# Reading a nanobody interface on a ubiquinone biosynthesis O-methyltransferase, one variant at a time

The target is a ubiquinone biosynthesis O-methyltransferase from Bacillaceae.

Target sequence: MVYNKMAGVYDRFMENAPYDQWTSFTKELLTIYQPNPNAIIDLGCGTGQITLLLAKLGFEMTGVDFASDMLSIAQQRASEENIAVQWIQQDLNALETGKTYDVAISYCDVMNYITKEDELQQVFSNVYQTLSKEGLFLFDVHAISYVENDLQDNTFSEMYEDMGYVWFCDAGTYHGEMYHDMTFFVKDKEQYERFDEQHHQRTFPTKDYLTWLRNVGFDIIGICSDFDTTFISPEQADQSQRIFIICRK

Starting nanobody, numbered sequentially along the chain: QVQLQESGGGLVQPGGSLRLSCAASGLSGGLGRASWYRQAPGKERELVATTSPNGVYTQYADSVKGRFTISRDNAKNTVSLQMNSLKPEDTAVYYCNLQVVRFGGSDDYWGQGTQVTVSS

No laboratory measurements were used here; the structures and the binding effects are all computational predictions.

## 1. Gly30 to Ser

The first variant carried one substitution in CDR1, Gly30 to Ser, and it scored above the starting design. Gly30 had met the target only through a backbone-to-backbone hydrogen bond with Ser157. Ser30 kept that bond, and its side chain added hydrogen bonds to both the backbone and the side chain of Ser157, plus contact with Phe156. The likely reason is that a small polar side chain offers hydrogen bonding that glycine cannot. Ser30 was carried forward.

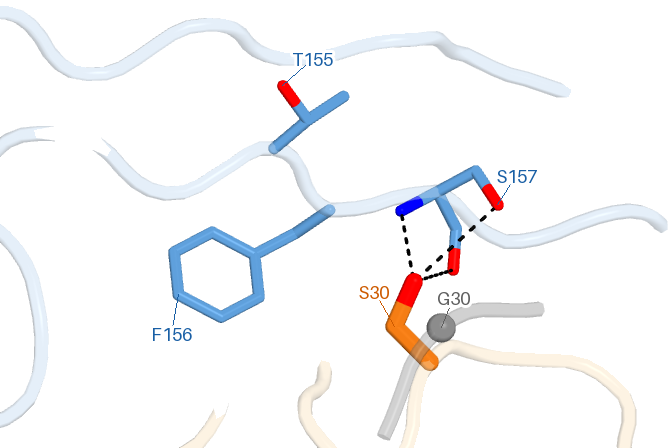
Close-up of Gly30 to Ser, with the old side chain in gray, the new one in orange, and the target's Thr155, Phe156 and Ser157 in blue. Each close-up shows one of several predicted models, with close polar atoms joined by dashes; the text goes by what most predictions agree on, which may be fewer bonds.

## 2. Ser28 to Asp, Ser30 to Tyr, Tyr57 to Arg

This variant changed two CDR1 residues, Ser28 to Asp and Ser30 to Tyr, and one in CDR2, Tyr57 to Arg. It scored far below the best design so far, which stayed as it was. Ser28 had paired backbone to backbone with Met159 and rested against Tyr160, Ser30 had bonded to Ser157, and Tyr57 had covered Asn149. The model found no dependable placement for the variant, so its new contacts cannot be read. One possible factor is the acid at position 28, which would sit near the target's Glu158, but the three changes cannot be separated.

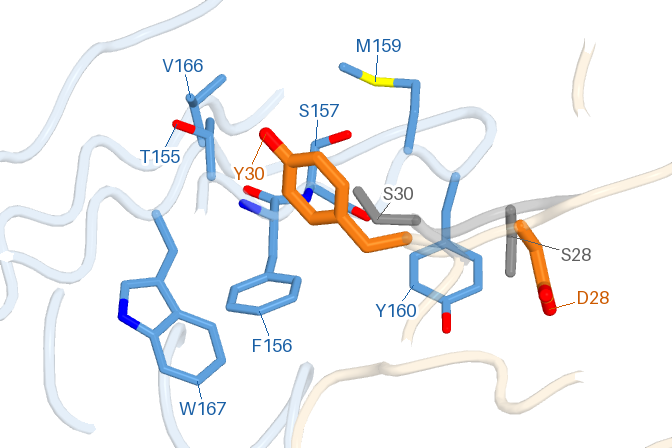
Close-up of Ser28 to Asp and Ser30 to Tyr, laid onto the earlier design's pose, with target residues Thr155, Phe156, Ser157, Met159, Tyr160, Val166 and Trp167.

## 3. Arg33 to His, Asn54 to Thr

Here Arg33 in CDR1 became His and Asn54 in CDR2 became Thr. The predicted effect was strongly negative, and the best design so far was kept. Arg33 had formed a salt bridge with Asp150. The side chain of Asn54 had hydrogen-bonded to the backbone of Asp153, while its own backbone bonded to Asn154. Again the model gave no reliable pose. Histidine is often uncharged near neutral pH, so a weaker attraction to Asp150 may have contributed, though Thr54 could equally be involved.

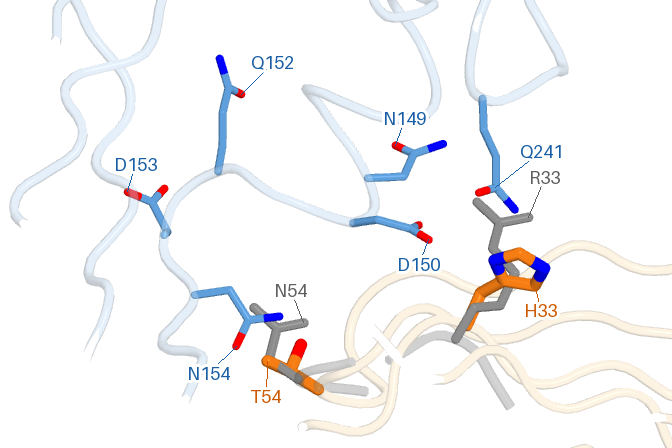
Close-up of Arg33 to His and Asn54 to Thr, with target residues Asn149, Asp150, Gln152, Asp153, Asn154 and Gln241.

## 4. Phe103 to Ile

A single CDR3 substitution, Phe103 to Ile, was predicted to diminish binding, and Phe103 stayed. Phe103 had reached into a greasy, largely aromatic group: Tyr10, Phe13, Met14, Tyr165, Met182 and Phe184. Ile103 lost Phe13 and Met14, along with a backbone hydrogen bond to Glu158, and the binder's Gln99 let go of Gln241. There were gains too, since Val101 now touched Trp167 and Ser106 bonded to Tyr146. With contacts both lost and gained, the contacts alone do not settle the cause.

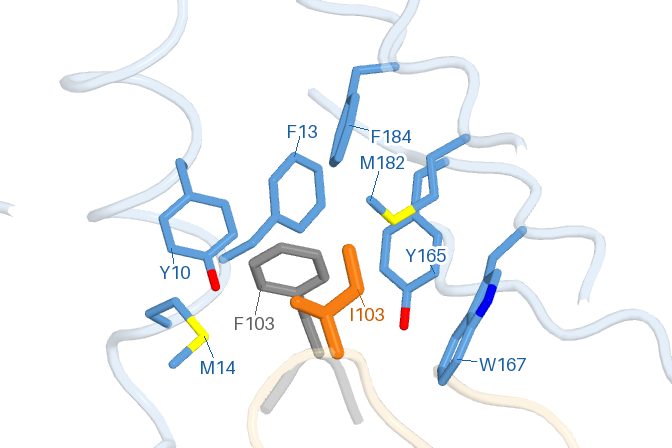
Close-up of Phe103 to Ile, with target residues Tyr10, Phe13, Met14, Tyr165, Trp167, Met182 and Phe184.

## 5. Gln99 to Leu, Val101 to Ile

Two CDR3 residues changed together, Gln99 to Leu and Val101 to Ile, and the modelled interface improved. Gln99 had made a hydrogen bond to Gln241; Leu99 gave that up and lay against Tyr146 and Gln241 instead. Val101 had touched only Phe156, whereas Ile101 met Tyr146, Leu151, Phe156 and Trp167. The larger nonpolar surface probably suits this mostly hydrophobic patch, although the pair was not split to show which change mattered more. Both were carried forward.

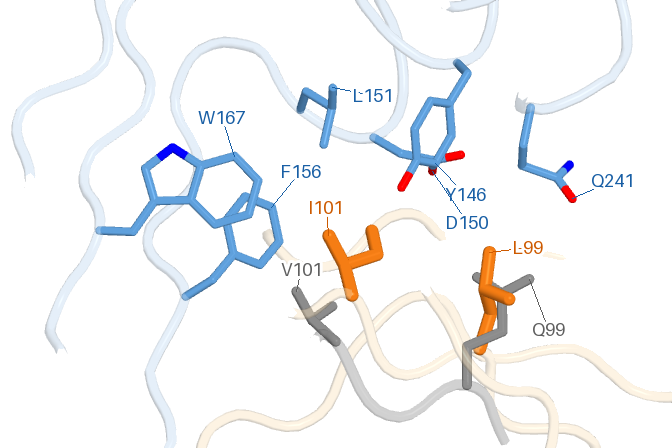
Close-up of Gln99 to Leu and Val101 to Ile, with target residues Tyr146, Asp150, Leu151, Phe156, Trp167 and Gln241.

## 6. Ser30 to Asn, Leu99 to Pro, Val100 to Pro

This variant combined Ser30 to Asn in CDR1 with two neighboring prolines in CDR3, Leu99 to Pro and Val100 to Pro. It scored far below the best design so far, and none of the three was kept. Ser30 had bonded to the backbone of Ser157 through both its backbone and its side chain, and Leu99 had covered Tyr146 and Gln241; Val100 had no steady contact with the target. No trustworthy pose emerged. Two consecutive prolines restrict a loop's backbone, which may have disturbed CDR3, but Asn30 cannot be excluded as a cause.

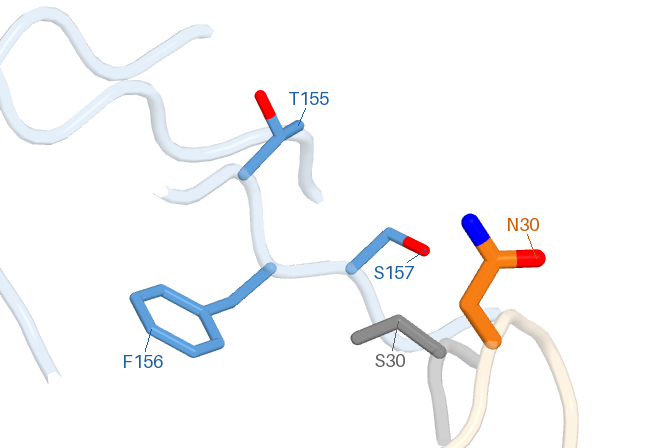
Close-up of Ser30 to Asn, laid onto the earlier design's pose, with target residues Thr155, Phe156 and Ser157.

## 7. Leu31 to Met, Gly104 to Ser, Ser106 to Pro

The substitutions were Leu31 to Met in CDR1, with Gly104 to Ser and Ser106 to Pro in CDR3. Together they were predicted to boost binding, and all three were carried forward. Residue 31 had no steady target contact before or after. Gly104 had only grazed Met14, Ala17 and Pro18, while Ser104 sat firmly against Met14 and Ala17. Ser106 had made slight contact with Tyr146; Pro106 covered both Tyr146 and Gln241. The added contact surface in CDR3 is a plausible reason, but no single change can claim the gain.

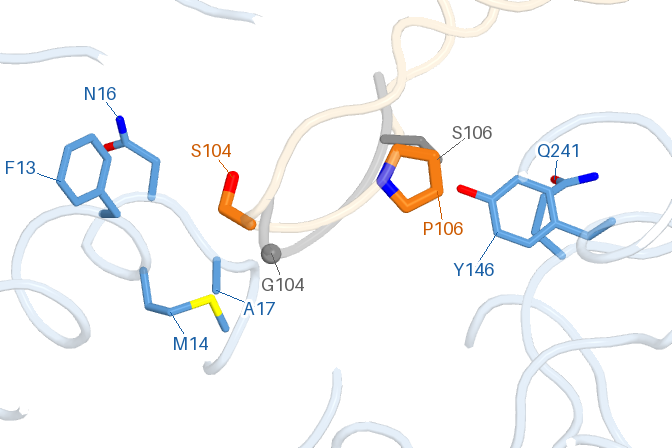
Close-up of Gly104 to Ser and Ser106 to Pro, with target residues Phe13, Met14, Asn16, Ala17, Tyr146 and Gln241.

## 8. Ile101 to Arg

Replacing Ile101 in CDR3 with Arg made the modelled interface deteriorate sharply, so Ile101 remained. Arg101 still touched Leu151, Phe156 and Trp167 but lost Tyr146. Elsewhere, Ser28 lost a hydrogen bond to Glu158 and Pro53 lost Phe156, while the backbone of Phe103 gained a bond to Glu158. The probable problem is a positive charge placed among mainly hydrophobic residues, where losing its water is costly.

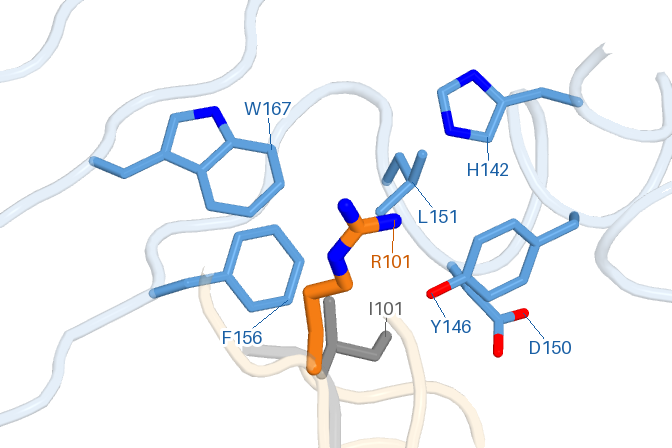
Close-up of Ile101 to Arg, with target residues His142, Tyr146, Asp150, Leu151, Phe156 and Trp167.

## 9. Asn54 to Tyr

Asn54 to Tyr, alone in CDR2, scored far below the best design so far and was dropped. Asn54 had hydrogen-bonded to the backbone of Asp153 and, through both side chain and backbone, to Asn154. Tyr54 lost these bonds; it still touched Asn154, reached Thr155, and bonded to that residue's backbone. Nearby, Pro53 lost Asp150 and Phe156, and Tyr57 lost Asn149. The bulk of tyrosine may have pushed the loop out of its earlier fit.

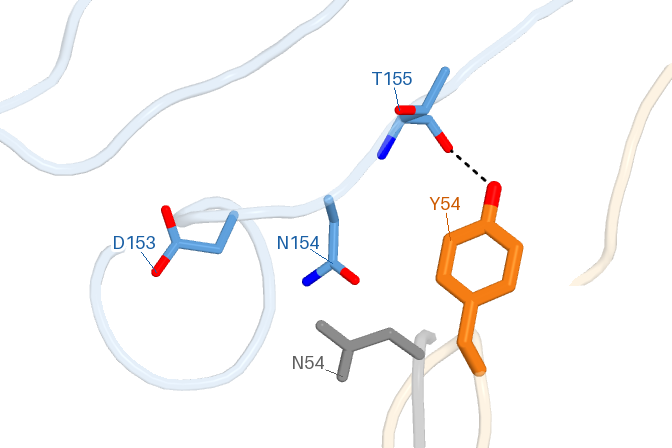
Close-up of Asn54 to Tyr, with target residues Asp153, Asn154 and Thr155.

## 10. Asn54 to Leu

The same position was tested with Asn54 to Leu, and this variant too was predicted to bind far more weakly. Asn54 was retained. Leu54 made only faint contact with Asp153 and Asn154, and every hydrogen bond at the position was gone. Pro53 also lost Phe156, Tyr57 lost Asn149, and Leu99 lost Tyr146. Leucine is close to asparagine in size but has no polar group in its side chain, so lost hydrogen bonding is the likeliest explanation.

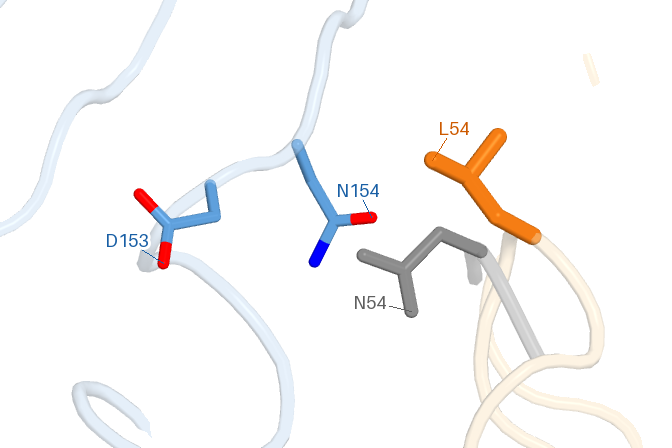
Close-up of Asn54 to Leu, with target residues Asp153 and Asn154.

## 11. Gly29 to Tyr, Ser52 to Lys, Phe103 to Met

This variant joined Gly29 to Tyr in CDR1, Ser52 to Lys in CDR2 and Phe103 to Met in CDR3. The predicted effect was heavily negative, and the best design so far stood. At the changed positions the contacts looked sound: Tyr29 met Glu158, Lys52 met Asn149, and Met103 kept all of Phe103's partners. The losses lay elsewhere, in Ser28's bond to Glu158, Pro53's contact with Phe156 and Asn54's bond to the backbone of Asp153. These contacts do not show which substitution was responsible.

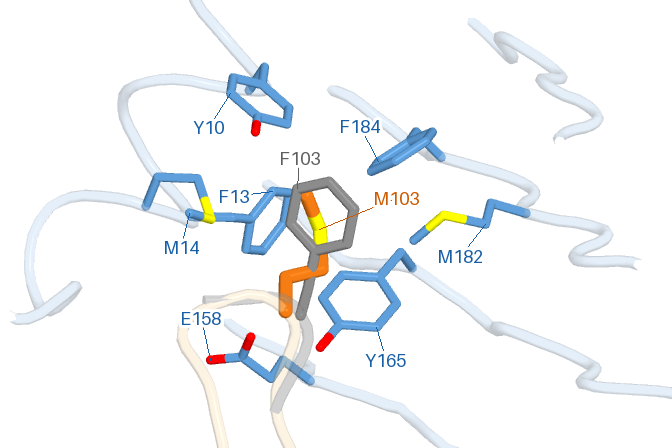
Close-up of Phe103 to Met, with target residues Tyr10, Phe13, Met14, Glu158, Tyr165, Met182 and Phe184.

## 12. Tyr57 to Phe, Arg102 to Val, Ser104 to Lys

Tyr57 to Phe in CDR2 was combined with Arg102 to Val and Ser104 to Lys in CDR3. The variant scored below the best design so far, and nothing was carried forward. Phe57 still covered Asn149, as Tyr57 had. Val102 touched Glu158 but could not keep the salt bridge Arg102 had made with it, and Lys104 kept Ala17 while losing Met14. The missing charge pair is a reasonable suspect, though not an isolated one.

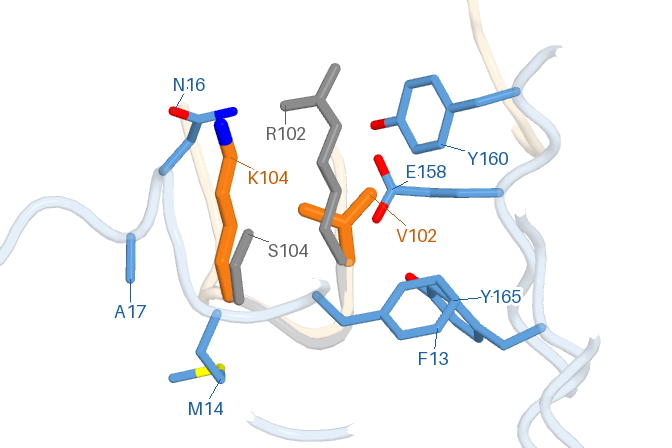
Close-up of Arg102 to Val and Ser104 to Lys, with target residues Phe13, Met14, Asn16, Ala17, Glu158, Tyr160 and Tyr165.

## 13. Ser28 to Phe, Arg33 to Gln, Ser104 to Gly

With Ser28 to Phe and Arg33 to Gln in CDR1 and Ser104 to Gly in CDR3, binding was predicted to diminish, and the earlier residues stayed. Phe28 kept its backbone pairing with Met159 and its contact with Tyr160, but not the hydrogen bond to Glu158. Gln33 exchanged the salt bridge with Asp150 for a hydrogen bond. Gly104 returned to light contact with Met14, Ala17 and Pro18, and both Leu99 and Pro106 lost Tyr146. Weaker polar pairing may explain part of the drop.

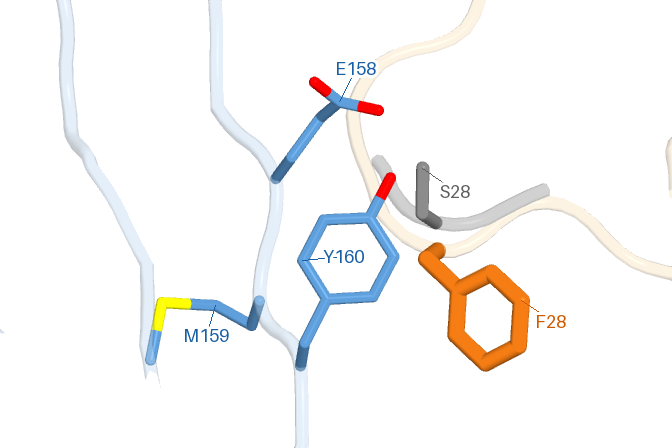
Close-up of Ser28 to Phe, with target residues Glu158, Met159 and Tyr160.

## 14. Arg33 to His, Ile101 to Leu

Arg33 to His in CDR1 came back, this time beside Ile101 to Leu in CDR3. The variant scored far below the best design so far, which was unchanged. Arg33 had held Asp150 by a salt bridge, and Ile101 had touched Tyr146, Leu151, Phe156 and Trp167. No settled pose was produced. Leucine is as nonpolar as isoleucine and similar in size, so the weakened charge pairing at Asp150 may matter more, but the two were not tested apart.

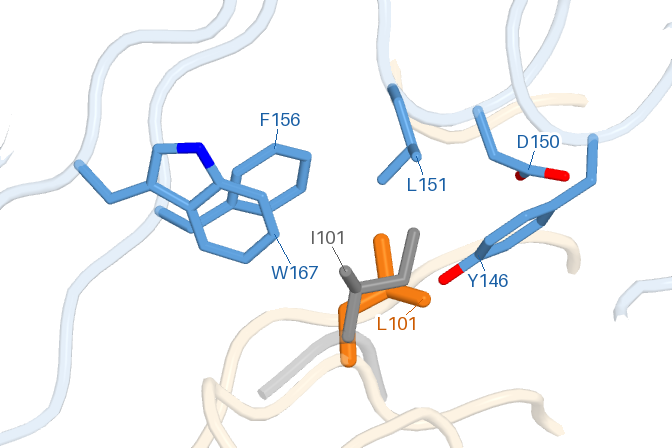
Close-up of Ile101 to Leu, with target residues Tyr146, Asp150, Leu151, Phe156 and Trp167.

## 15. Met31 to Phe, Phe103 to Pro

Met31 to Phe in CDR1 and Phe103 to Pro in CDR3 left the score essentially level, so the best design so far was kept. Residue 31 again had no steady contact. Pro103 held Tyr165 and Met182 and gained Trp167, but lost Tyr10, Phe13, Met14, Phe184 and the backbone hydrogen bond to Tyr165. The contacts do not explain why so large a loss cost so little.

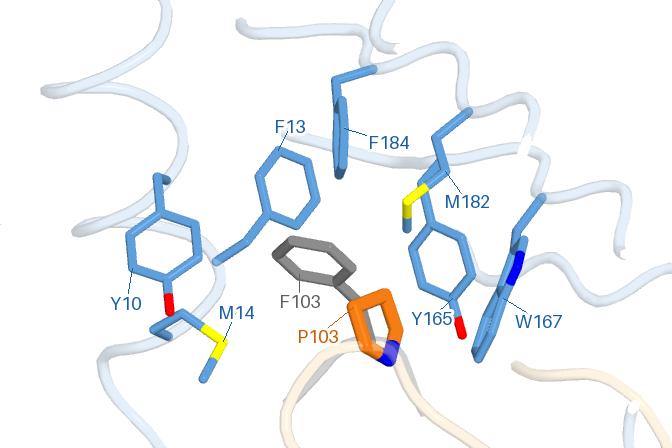
Close-up of Phe103 to Pro, with target residues Tyr10, Phe13, Met14, Tyr165, Trp167, Met182 and Phe184.

## 16. Pro53 to Thr, Arg102 to Gln, Phe103 to Pro

Pro53 to Thr in CDR2 joined Arg102 to Gln and Phe103 to Pro in CDR3, and the modelled interface deteriorated badly. The best design so far was again retained. Pro53 had covered Asp150, Asn154 and Phe156, and Arg102 had formed a salt bridge with Glu158. No dependable pose was found. Since Pro103 had been roughly neutral alongside Phe31, the loss may owe more to Thr53, to the uncharged Gln102, or to the combination.

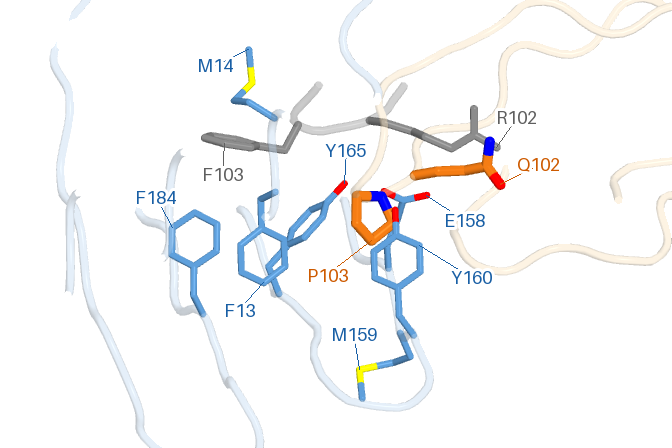
Close-up of Arg102 to Gln and Phe103 to Pro, laid onto the earlier design's pose, with target residues Phe13, Met14, Glu158, Met159, Tyr160, Tyr165 and Phe184.

## The final design

The overall best was the variant from section 7, carrying Ser30, Met31, Leu99, Ile101, Ser104 and Pro106. It was predicted to bind far better than the starting design.

Final sequence: QVQLQESGGGLVQPGGSLRLSCAASGLSGSMGRASWYRQAPGKERELVATTSPNGVYTQYADSVKGRFTISRDNAKNTVSLQMNSLKPEDTAVYYCNLLVIRFSGPDDYWGQGTQVTVSS

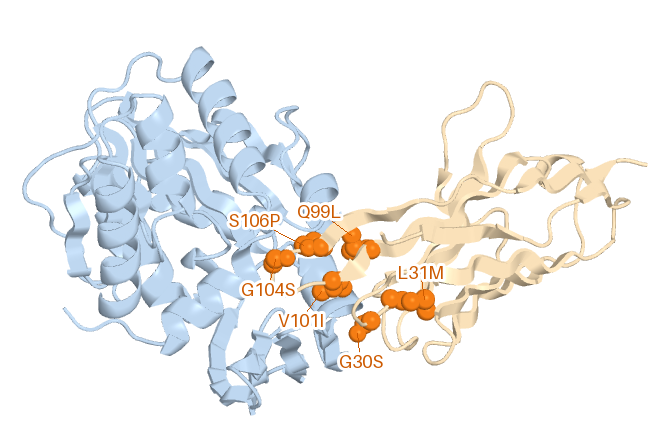
The whole final complex, with the target in pale blue, the binder in pale orange, and the side chains that differ from the start as orange spheres.

## What this target wants from a binder

The predictions favor a nonpolar side chain at position 101, set among Tyr146, Leu151, Phe156 and Trp167; isoleucine served well, and arginine there was strongly disfavored. Position 54 favors asparagine, which hydrogen-bonds to Asp153 and Asn154; tyrosine and leucine each failed alone. At position 30, serine beat glycine by bonding to Ser157.

Arginines at 33 and 102 face Asp150 and Glu158. Every variant that removed either charge scored lower, but always with other changes, so keeping them is sensible rather than proven. The same caution covers Pro53, and also Leu99, Ser104 and Pro106, which arrived in favorable groups and add contact around Tyr146, Gln241, Met14 and Ala17.

Position 103 is less clear. Phenylalanine fills a greasy pocket and isoleucine scored lower, yet proline was about level in one pairing. Above all, the predictions advise against burying charge near residue 101 or giving up the hydrogen bonds of Asn54.